Reshaping a minibinder against a DUF4142 domain-containing protein

The surface this binder covers lies on helices of a DUF4142 domain-containing protein from Pseudomonadota, where charged side chains and histidines mingle with nonpolar ones.

Target sequence: MKHSIRNVALSIAVFLSMASGMASAGVLNDATIFSIFDQANMADITTARIGIKKAHSKEVRELAQMVVADHEAVQHMGRELATKLGVTPLPPDNDKSVENLAKAIANLDGKNGAEFDKAYLLYEIGFHQSVIDAIKGALLPAIKDDQFKALMTKVLPGFEHHLAATKVAAKKLGIQVM

The starting minibinder, 67 residues long: MLAREILEYYDLDPDDPELDPDTVASVAAFWVLMRKPSEEEIKRIYESIKEDFGEEAAEKFLKLLSE

Predicted starting complex, target first:
Amino acid sequence: MKHSIRNVALSIAVFLSMASGMASAGVLNDATIFSIFDQANMADITTARIGIKKAHSKEVRELAQMVVADHEAVQHMGRELATKLGVTPLPPDNDKSVENLAKAIANLDGKNGAEFDKAYLLYEIGFHQSVIDAIKGALLPAIKDDQFKALMTKVLPGFEHHLAATKVAAKKLGIQVM
Amino acid sequence: MLAREILEYYDLDPDDPELDPDTVASVAAFWVLMRKPSEEEIKRIYESIKEDFGEEAAEKFLKLLSE
């Protein structure tokens, strides 16, 4: 509970500050939303590739393989749409995504065996919950282009399915979540 | 892949009696979005949903694809 609350609160604060008037230095428009979306997919692909390499259990390895495959497809669709629309993705001001990814990589690299599996699954649960909350609360409301809004609407359920699958894997391994 | 295999890919038990039609439809539609299978493959997925999970789930699947 304590670690999950802390990770969720940090991720939500980052995304909510981008959407609120207090994040006025970073305009939340289609260009910045494309960048946020691309970085979120890249972060999850990166950590899931570590998961494929270091997984102790079949459950974590297969989950990580699914995450890489699906998020690569989603990232490709986002990049393809941005190109089609002539929008250049621009990172938001005060972007913490690179720092947060580096912290996640350091945490995962420092663990092995069953402890790696636990760290990976807890990270994935927190990460997906944060992305889902950000899409619903900030990104979807701010997207102006109808095609981009439609893409985000179509991928959101898939992120929810990823979260559910991650929780099932954790339960199968006897890992307490929430 | 057909509906049962798609559900297993996303760590769902196809034989779970509490598996609802919305979940079946949503998972299958997401897999189609990700993999962009042929129209013939989509038809086979539709028929497998209808046969294994019922007409409601199959119709919800088609609706999600048309959106």
């Amino acid at each position: 509970m304590k670690h999950s609350i802390r990770n969720v609160a940090l991720s939500i604060a980052v995304f909510l500050s981008m959407a609120s008037g207090m994040a006025s230095a970073g305009v939340l428009n289609d260009a910045t939303i494309f960048s946020i979306f691309d970085q979120a997919n890249m972060a999850d692909i990166t950590t899931a590739r570590i998961g494929i390499k270091k997984a102790h259990s079949k459950e974590v390895r297969e989950l990580a393989q699914m995450v890489v495959a699906d998020h690569e497809a989603v990232q490709h669709m986002g990049r393809e749409l941005a190109t089609k629309l002539g929008v250049t993705p621009l990172p938001p001001d005060n972007d913490k995504s690179v720092e947060n990814l580096a912290k996640a990589i350091a945490n995962l690299d420092g663990k092995n065996g069953a402890e790696f599996d636990k760290a990976y699954l807890l990270y994935e649960i927190g990460f997906h919950q944060s992305v889902i909350d950000a899409i619903k609360g900030a990104l979807l409301p701010a997207i102006k282009d109808d095609q981009f809004k439609a893409l985000m609407t179509k991928v959101l359920p898939g992120f929810e399915h990823h979260l559910a699958a991650t929780k099932v894997a954790a339960k199968k391994l006897g890992i307490q979540v929430m | 892949m057909l509906a049962r295999e798609i559900l297993e890919y996303y760590d769902l038990d196809p034989d779970d009696p509490e598996l609802d039609p919305d979940t079946v439809a949503s998972v299958a539609a997401f897999w189609v979005l990700m993999r962009k299978p042929s129209e013939e493959e989509i038809k086979r997925i539709y028929e497998s949903i209808k046969e294994d999970f019922g007409e409601e789930a199959a119709e919800k699947f088609l609706k999600l694809l048309s959106e």

Every structure, gain and loss described here is a computational estimate, not a measurement. Each round makes substitutions in the current lead, the best binder so far. The residues they contact belong to the target.

The first round puts proline in place of Leu33 and isoleucine in place of Arg35 in helix 2, with valine in place of Lys36 and leucine in place of Glu67 in loops. The starting design has no reliable placement, so their contacts are unknown. In this model, the substitutions appear to leave the binder worse at binding the target. No contacts explain this, though proline may disturb the helix.

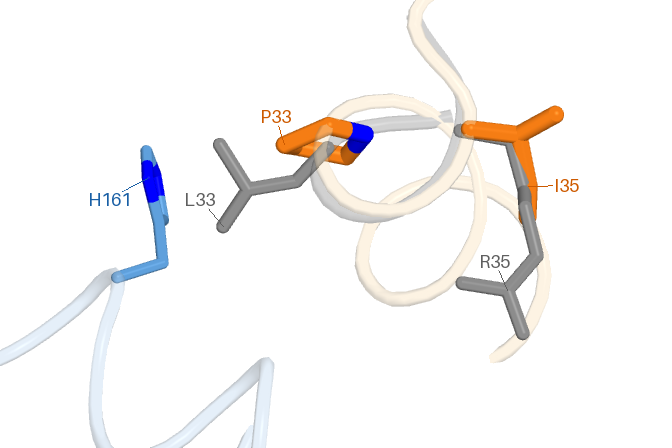
Proline and isoleucine in place of Leu33 and Arg35 near target His161, with the old binder overlaid on the new pose, old side chains gray, new ones orange and target residues blue. Each close-up shows one of several predicted models, with close polar atoms joined by dashes; some don't hold up in repeat predictions, and the text doesn't count them.

Round two tries isoleucine in place of Phe30 in helix 2, again without known contacts. Given this substitution, the model would expect diminished binding. The variant also lacks a dependable pose, leaving the cause open.

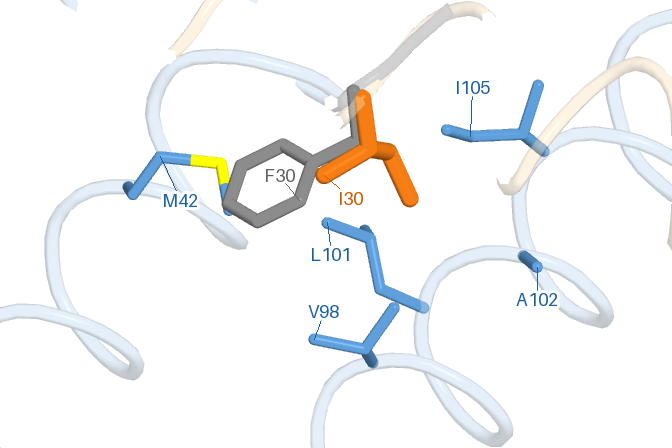
Isoleucine in place of Phe30, overlaid in the variant's pose near target Met42, Leu101 and Ile105.

Round three puts lysine in place of Asp11, a loop residue with no established partners. This appears to improve predicted binding greatly, and the variant becomes the current lead. The binder now has a credible pose, with Lys11 forming salt bridges to target Glu59 and Glu62 and lying against Leu63, Ala165 and Val168. Aspartate was probably repelled by the glutamates and poorly suited to the nonpolar patch.

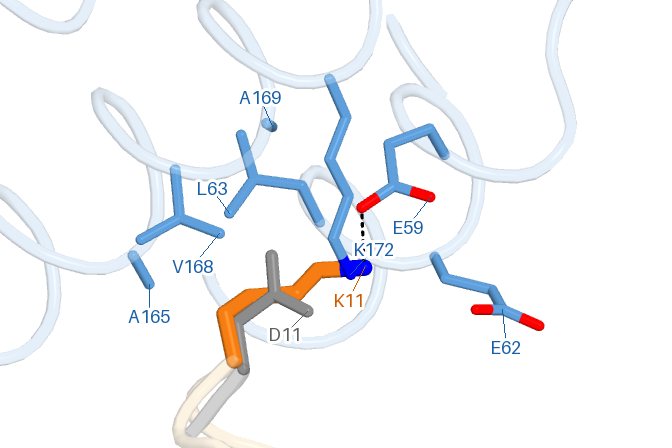
Lysine in place of Asp11, with target Glu59, Glu62, Leu63, Ala165 and Val168.

Round four tests leucine in place of Tyr9, which rests on target Met66 from helix 1, and phenylalanine in place of Arg35, which forms a salt bridge with target Asp70. If these substitutions were made, predicted binding would probably be severely compromised. The pose becomes uncertain, and losing either contact could be responsible.

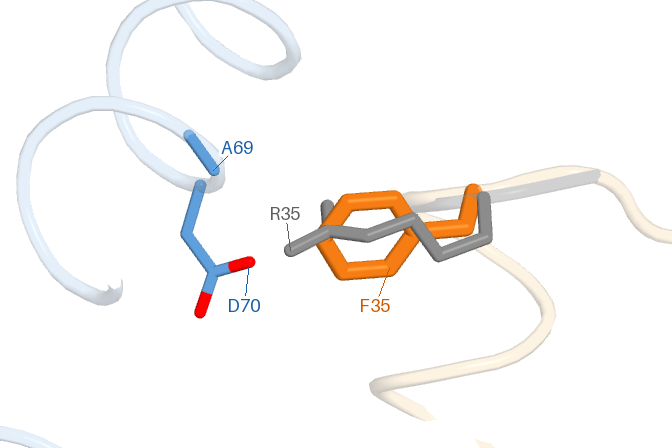
Phenylalanine in place of Arg35, overlaid on the earlier pose near target Ala69 and Asp70.

Round five puts leucine in place of Lys11, which touches the target's glutamates and nonpolar patch, and glutamine in place of Glu41, a helix 3 residue without lasting contacts. In this model, the pair appears to leave the binder better at binding, and both are carried forward. Leu11 nestles against target Ala165, Val168 and Ala169, while Gln41 finds no regular partner. Neither is tested alone, but the salt bridges from position 11 seem dispensable.

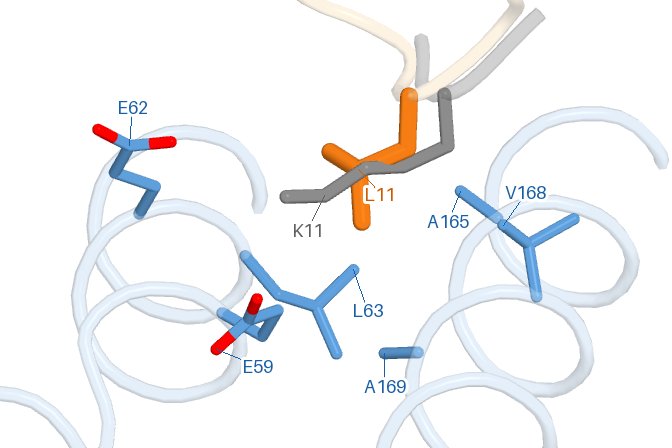
Leucine in place of Lys11, with target Glu59, Glu62, Ala165, Val168 and Ala169.

Round six combines alanine in place of Leu11, leucine in place of Phe30, methionine in place of Leu33 and glutamate in place of Met34. On the target, Leu11 covers the Ala165 patch, Phe30 meets Asp70 and Gly158, Leu33 meets Met77 and Lys154, and Met34 touches Asp70, Ala73, Val74 and Met77. Given these substitutions, the model would expect sharply diminished binding. No clear pose survives, perhaps because so much packing changes at once.

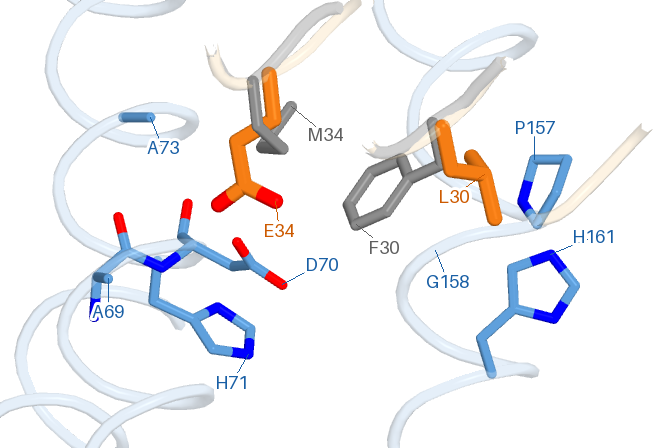
Glutamate and leucine in place of Met34 and Phe30, overlaid on the earlier pose near target Asp70, Ala73 and Gly158.

Round seven tries glycine in place of Ser26, which hydrogen-bonds to target His161, and histidine in place of Phe30, which touches Asp70 and Gly158. The pair appears to impair predicted binding badly. The binder cannot be placed reliably. Glycine removes a hydroxyl and may loosen helix 2, while the more polar histidine may pack less well.

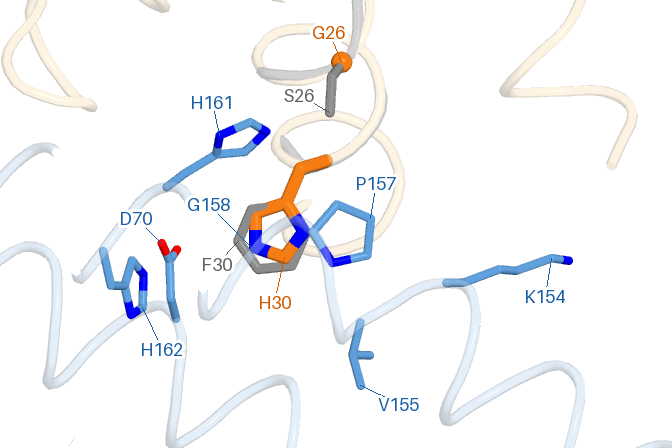
Histidine and glycine in place of Phe30 and Ser26, overlaid on the earlier pose near target Asp70, Gly158 and His161.

Round eight puts isoleucine in place of Tyr9, the partner of target Met66, and glutamate in place of Met34, which lies across Asp70 and nearby nonpolar residues. With these substitutions, modelled binding would probably be heavily compromised. The pose is again unresolved. An acid beside target Asp70 is a plausible cause, as is the missing tyrosine ring.

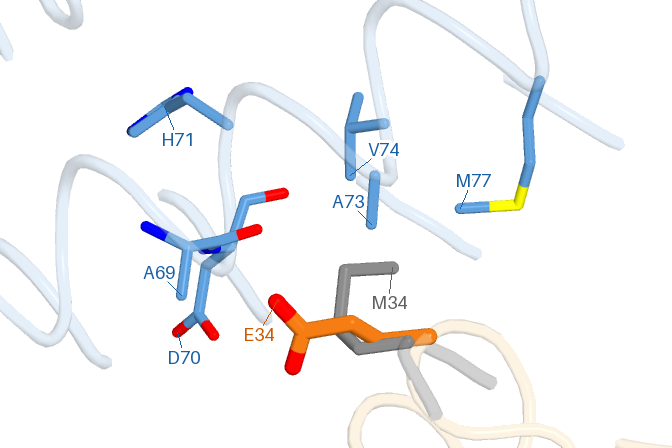
Glutamate in place of Met34, with target Asp70, Ala73, Val74 and Met77.

Round nine tests glycine in place of Leu11, which covers target Ala165, Val168 and Ala169. In this model, the substitution appears to leave the binder worse at binding. Gly11 only grazes Ala165 and Val168, suggesting that this patch rewards a side chain able to cover it.

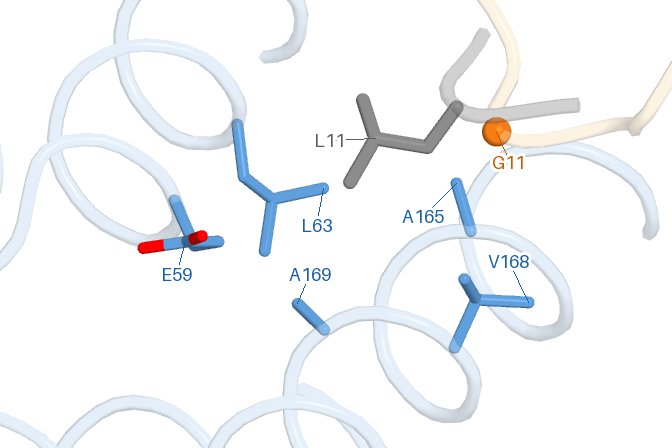
Glycine in place of Leu11, with target Ala165, Val168 and Ala169.

Round ten introduces tryptophan in place of Tyr10, valine in place of Leu33, threonine in place of Arg35 and glutamine in place of Glu67. Tyr10, in helix 1, touches target Met66 and His162 and hydrogen-bonds to Asp70, which also pairs with Arg35. Leu33 meets target Met77 and Lys154, and Glu67 has a backbone hydrogen bond with that lysine. Given these substitutions, the model would expect greatly diminished binding. No trustworthy pose remains, possibly because Asp70's polar partners are disturbed together.

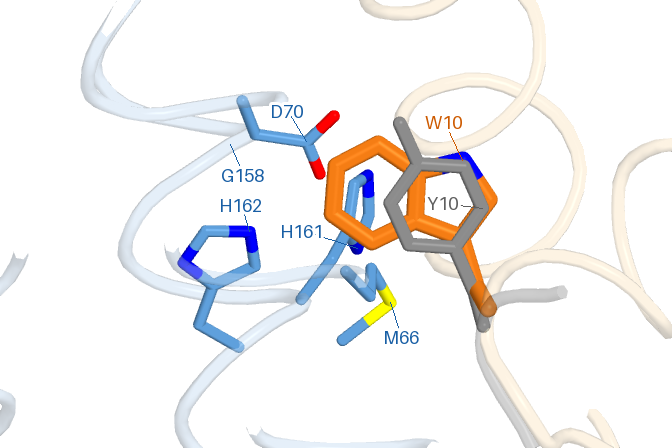
Tryptophan in place of Tyr10, with target Met66, Asp70 and His162.

Round eleven revisits glycine in place of Leu11 at the target's Ala165 patch. It adds aspartate in place of loop residue Glu18 and, in helix 3, glutamate in place of Gln41 and tyrosine in place of Phe53, all positions without persistent contacts. The set appears to impair predicted binding. Gly11 again just brushes the patch and the others gain no partners, so lost leucine packing could suffice to explain this.

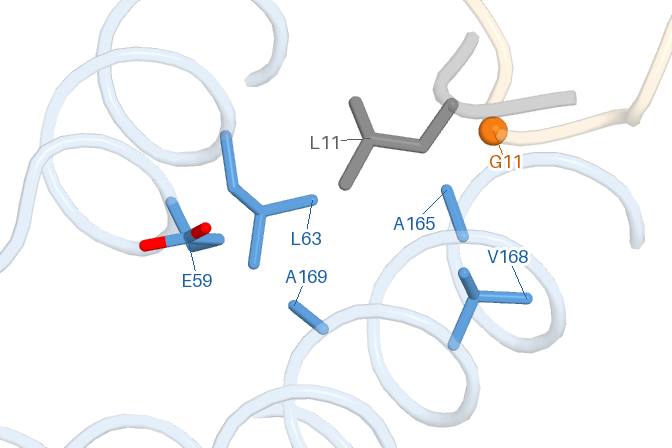
Glycine in place of Leu11, with target Leu63, Ala165 and Val168.

Round twelve puts aspartate in place of Ser26 and phenylalanine in place of each of Leu33, Met34 and Arg35. These residues supply the hydrogen bond to target His161, packing around Met77 and the salt bridge to Asp70. If these substitutions were made, predicted binding would probably be deeply compromised. The model finds no convincing pose, and both crowding and lost polar contacts may contribute.

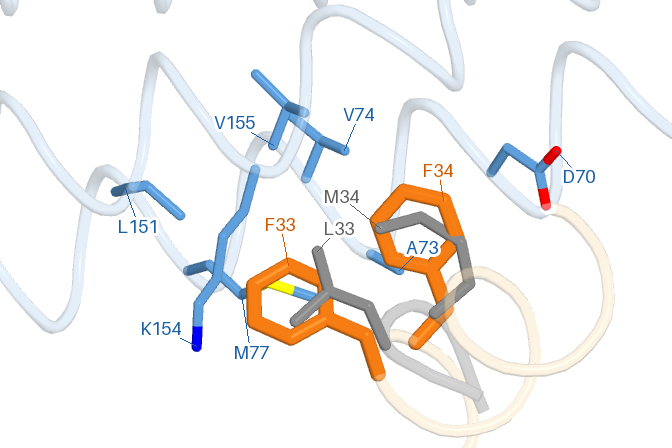
Phenylalanine in place of Met34 and Leu33, with target Asp70, Val74, Met77 and Lys154.

Round thirteen tries lysine in place of Leu11, glutamate in place of Asp22, tryptophan in place of Phe30 and lysine in place of Ser66. Leu11 covers the target's Ala165 patch and Phe30 meets Asp70 and Gly158, while Asp22 in helix 2 and Ser66 in helix 4 lack stable contacts. In this model, the combination appears to leave the binder better at binding, and it becomes the current lead.

Trp30 hydrogen-bonds to target Asp70 and spreads over Val74, Val155, Gly158 and His161. Lys11 hydrogen-bonds to the backbone of target Glu59 and lies along Leu63, Ala165 and Val168. Glu22 and Lys66 stay unengaged, while Tyr10 loses target His162 and Met34 loses Met77. Tryptophan's broad ring and NH donor may help, but this round cannot apportion credit.

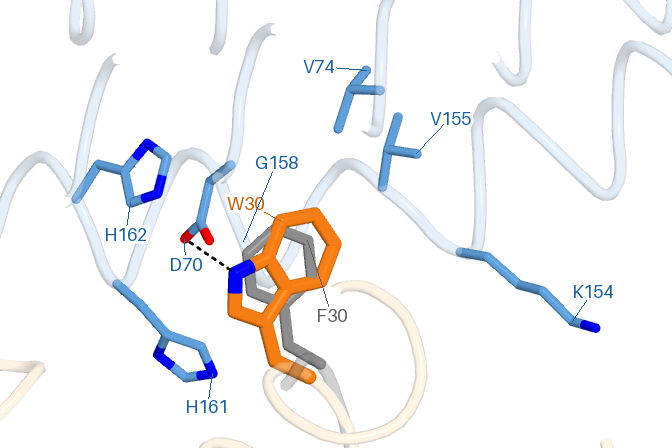
Tryptophan in place of Phe30, with target Asp70, Val74, Val155, Gly158 and His161.

Round fourteen puts glycine in place of the unengaged Glu22 and phenylalanine in place of Trp30, which reaches from target Asp70 to His161. Given this pair, the model would expect much diminished binding. Phe30 touches only Asp70 and Gly158, although Tyr10 regains target His162 and Lys11 pairs with Glu62. The smaller ring may cost contact, and glycine may destabilize helix 2.

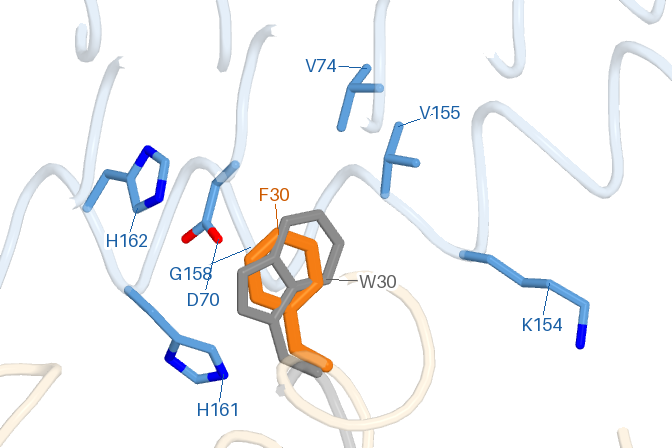
Phenylalanine in place of Trp30, with target Asp70, Gly158 and His162.

Round fifteen tests alanine in place of Lys11, which meets target Glu59 and the nonpolar patch, and tyrosine in place of Arg35, the charged partner of target Asp70. Together they appear to impair modelled binding. Ala11 retains only Ala165 and Val168, while Tyr35 leans on target Ala69 and hydrogen-bonds to Asp70's side chain and backbone. Shorter reach or the missing salt bridge could explain the decline.

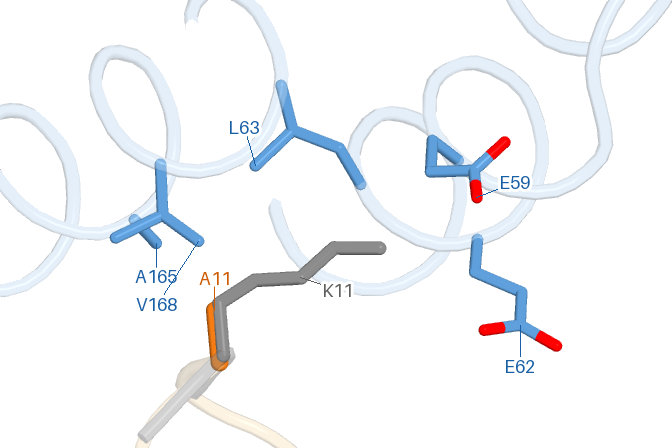
Alanine in place of Lys11, with target Glu59, Leu63, Ala165 and Val168.

Round sixteen isolates phenylalanine in place of Trp30, whose ring bonds to target Asp70 and reaches Val74, Val155, Gly158 and His161. If this substitution were made, predicted binding would probably be compromised. Phe30 merely rests against Asp70 and Gly158, and Lys11 loses its bond to target Glu59, though Tyr10 and Met34 recover His162 and Met77. This supports a contribution from tryptophan itself and suggests that Gly22 deepened the loss in round fourteen.

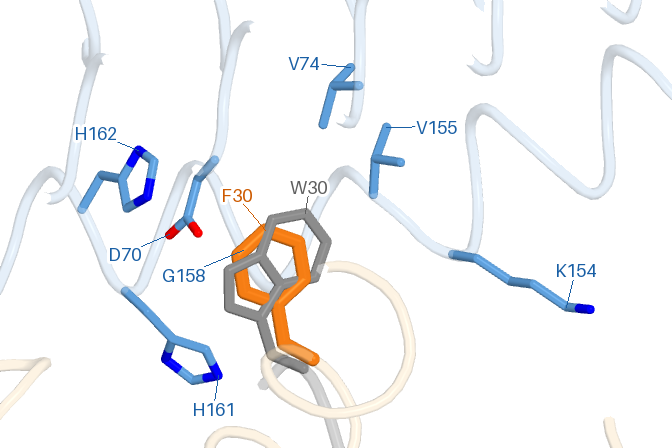
Phenylalanine in place of Trp30, with target Asp70, Val74, Val155 and His161.

Round seventeen puts asparagine in place of Met34, which lies against target Asp70 and Val74. In this model, the substitution appears to leave the binder far worse at binding. Asn34 hydrogen-bonds to Asp70 and touches Ala73 but loses Val74, while Trp30 adds packing against Asp70. The new hydrogen bond seemingly cannot replace methionine's nonpolar reach.

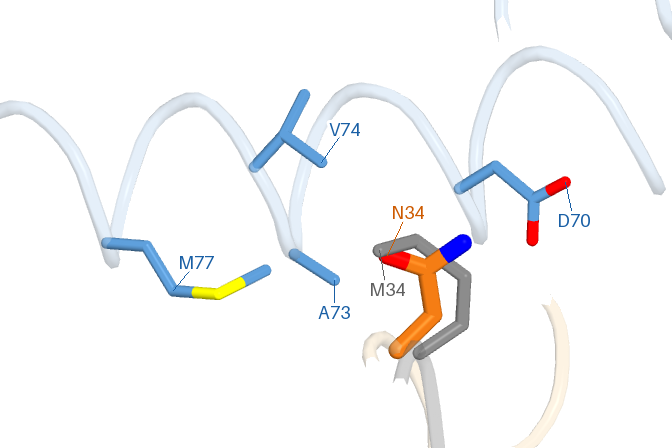
Asparagine in place of Met34, with target Asp70, Ala73 and Val74.

Round eighteen tries tyrosine in place of Arg35, paired with target Asp70, and arginine in place of Glu67, which has a backbone hydrogen bond with target Lys154. Given these substitutions, the model would expect severely diminished binding. The placement becomes unreliable. Since Tyr35 allowed a pose in round fifteen, repulsion between Arg67 and the target lysine may contribute, though this is not tested alone.

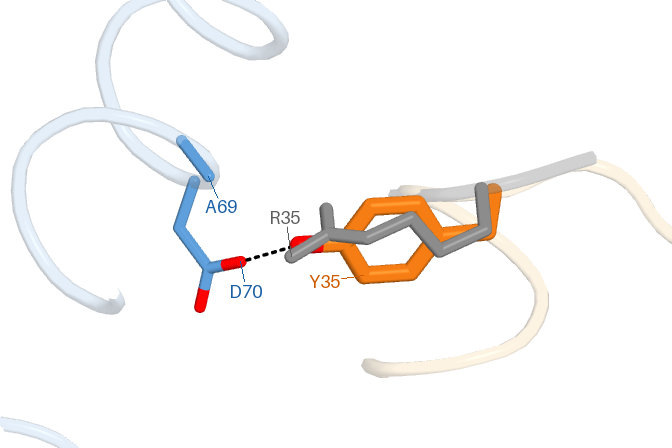
Tyrosine in place of Arg35, with target Ala69 and Asp70.

The best design is the lead from round thirteen, which differs from the start by Lys11, Glu22, Trp30, Gln41 and Lys66. It has a confidently modelled interface and is predicted to bind far better.

Its sequence: MLAREILEYYKLDPDDPELDPETVASVAAWWVLMRKPSEEQIKRIYESIKEDFGEEAAEKFLKLLKE

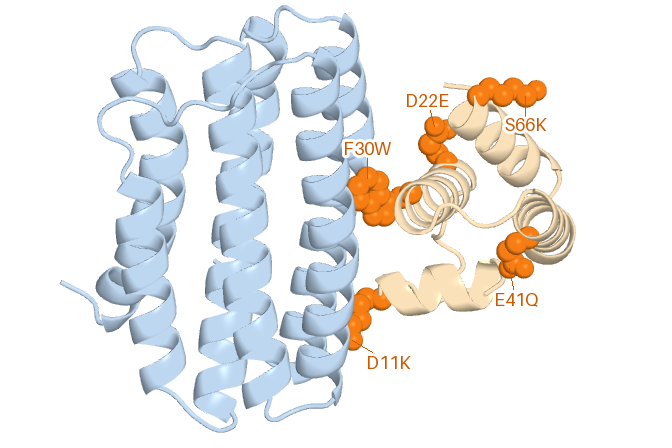
The whole final complex, with the target pale blue, the binder pale orange and side chains that differ from the start as orange spheres.

The predictions favor a binder that surrounds target Asp70 with hydrogen-bond donors and positive charge, here Tyr10, Trp30 and Arg35, while covering the nonpolar surface nearby. Single substitutions give the firmest guidance: tryptophan over phenylalanine at binder position 30, methionine over the shorter, polar asparagine at 34, and a substantial aliphatic portion at 11, as in lysine or leucine, to cover target Ala165 and Val168.

Binder Tyr9 on target Met66, Ser26 and Val27 at His161, Leu33 on Met77 and Glu67 at Lys154 complete the modelled interface, though their individual worth is untested. The predictions argue against aspartate or glycine at 11 and, more tentatively, against an acid at 34, aliphatic replacements for Tyr9, and glycine or proline in helix 2.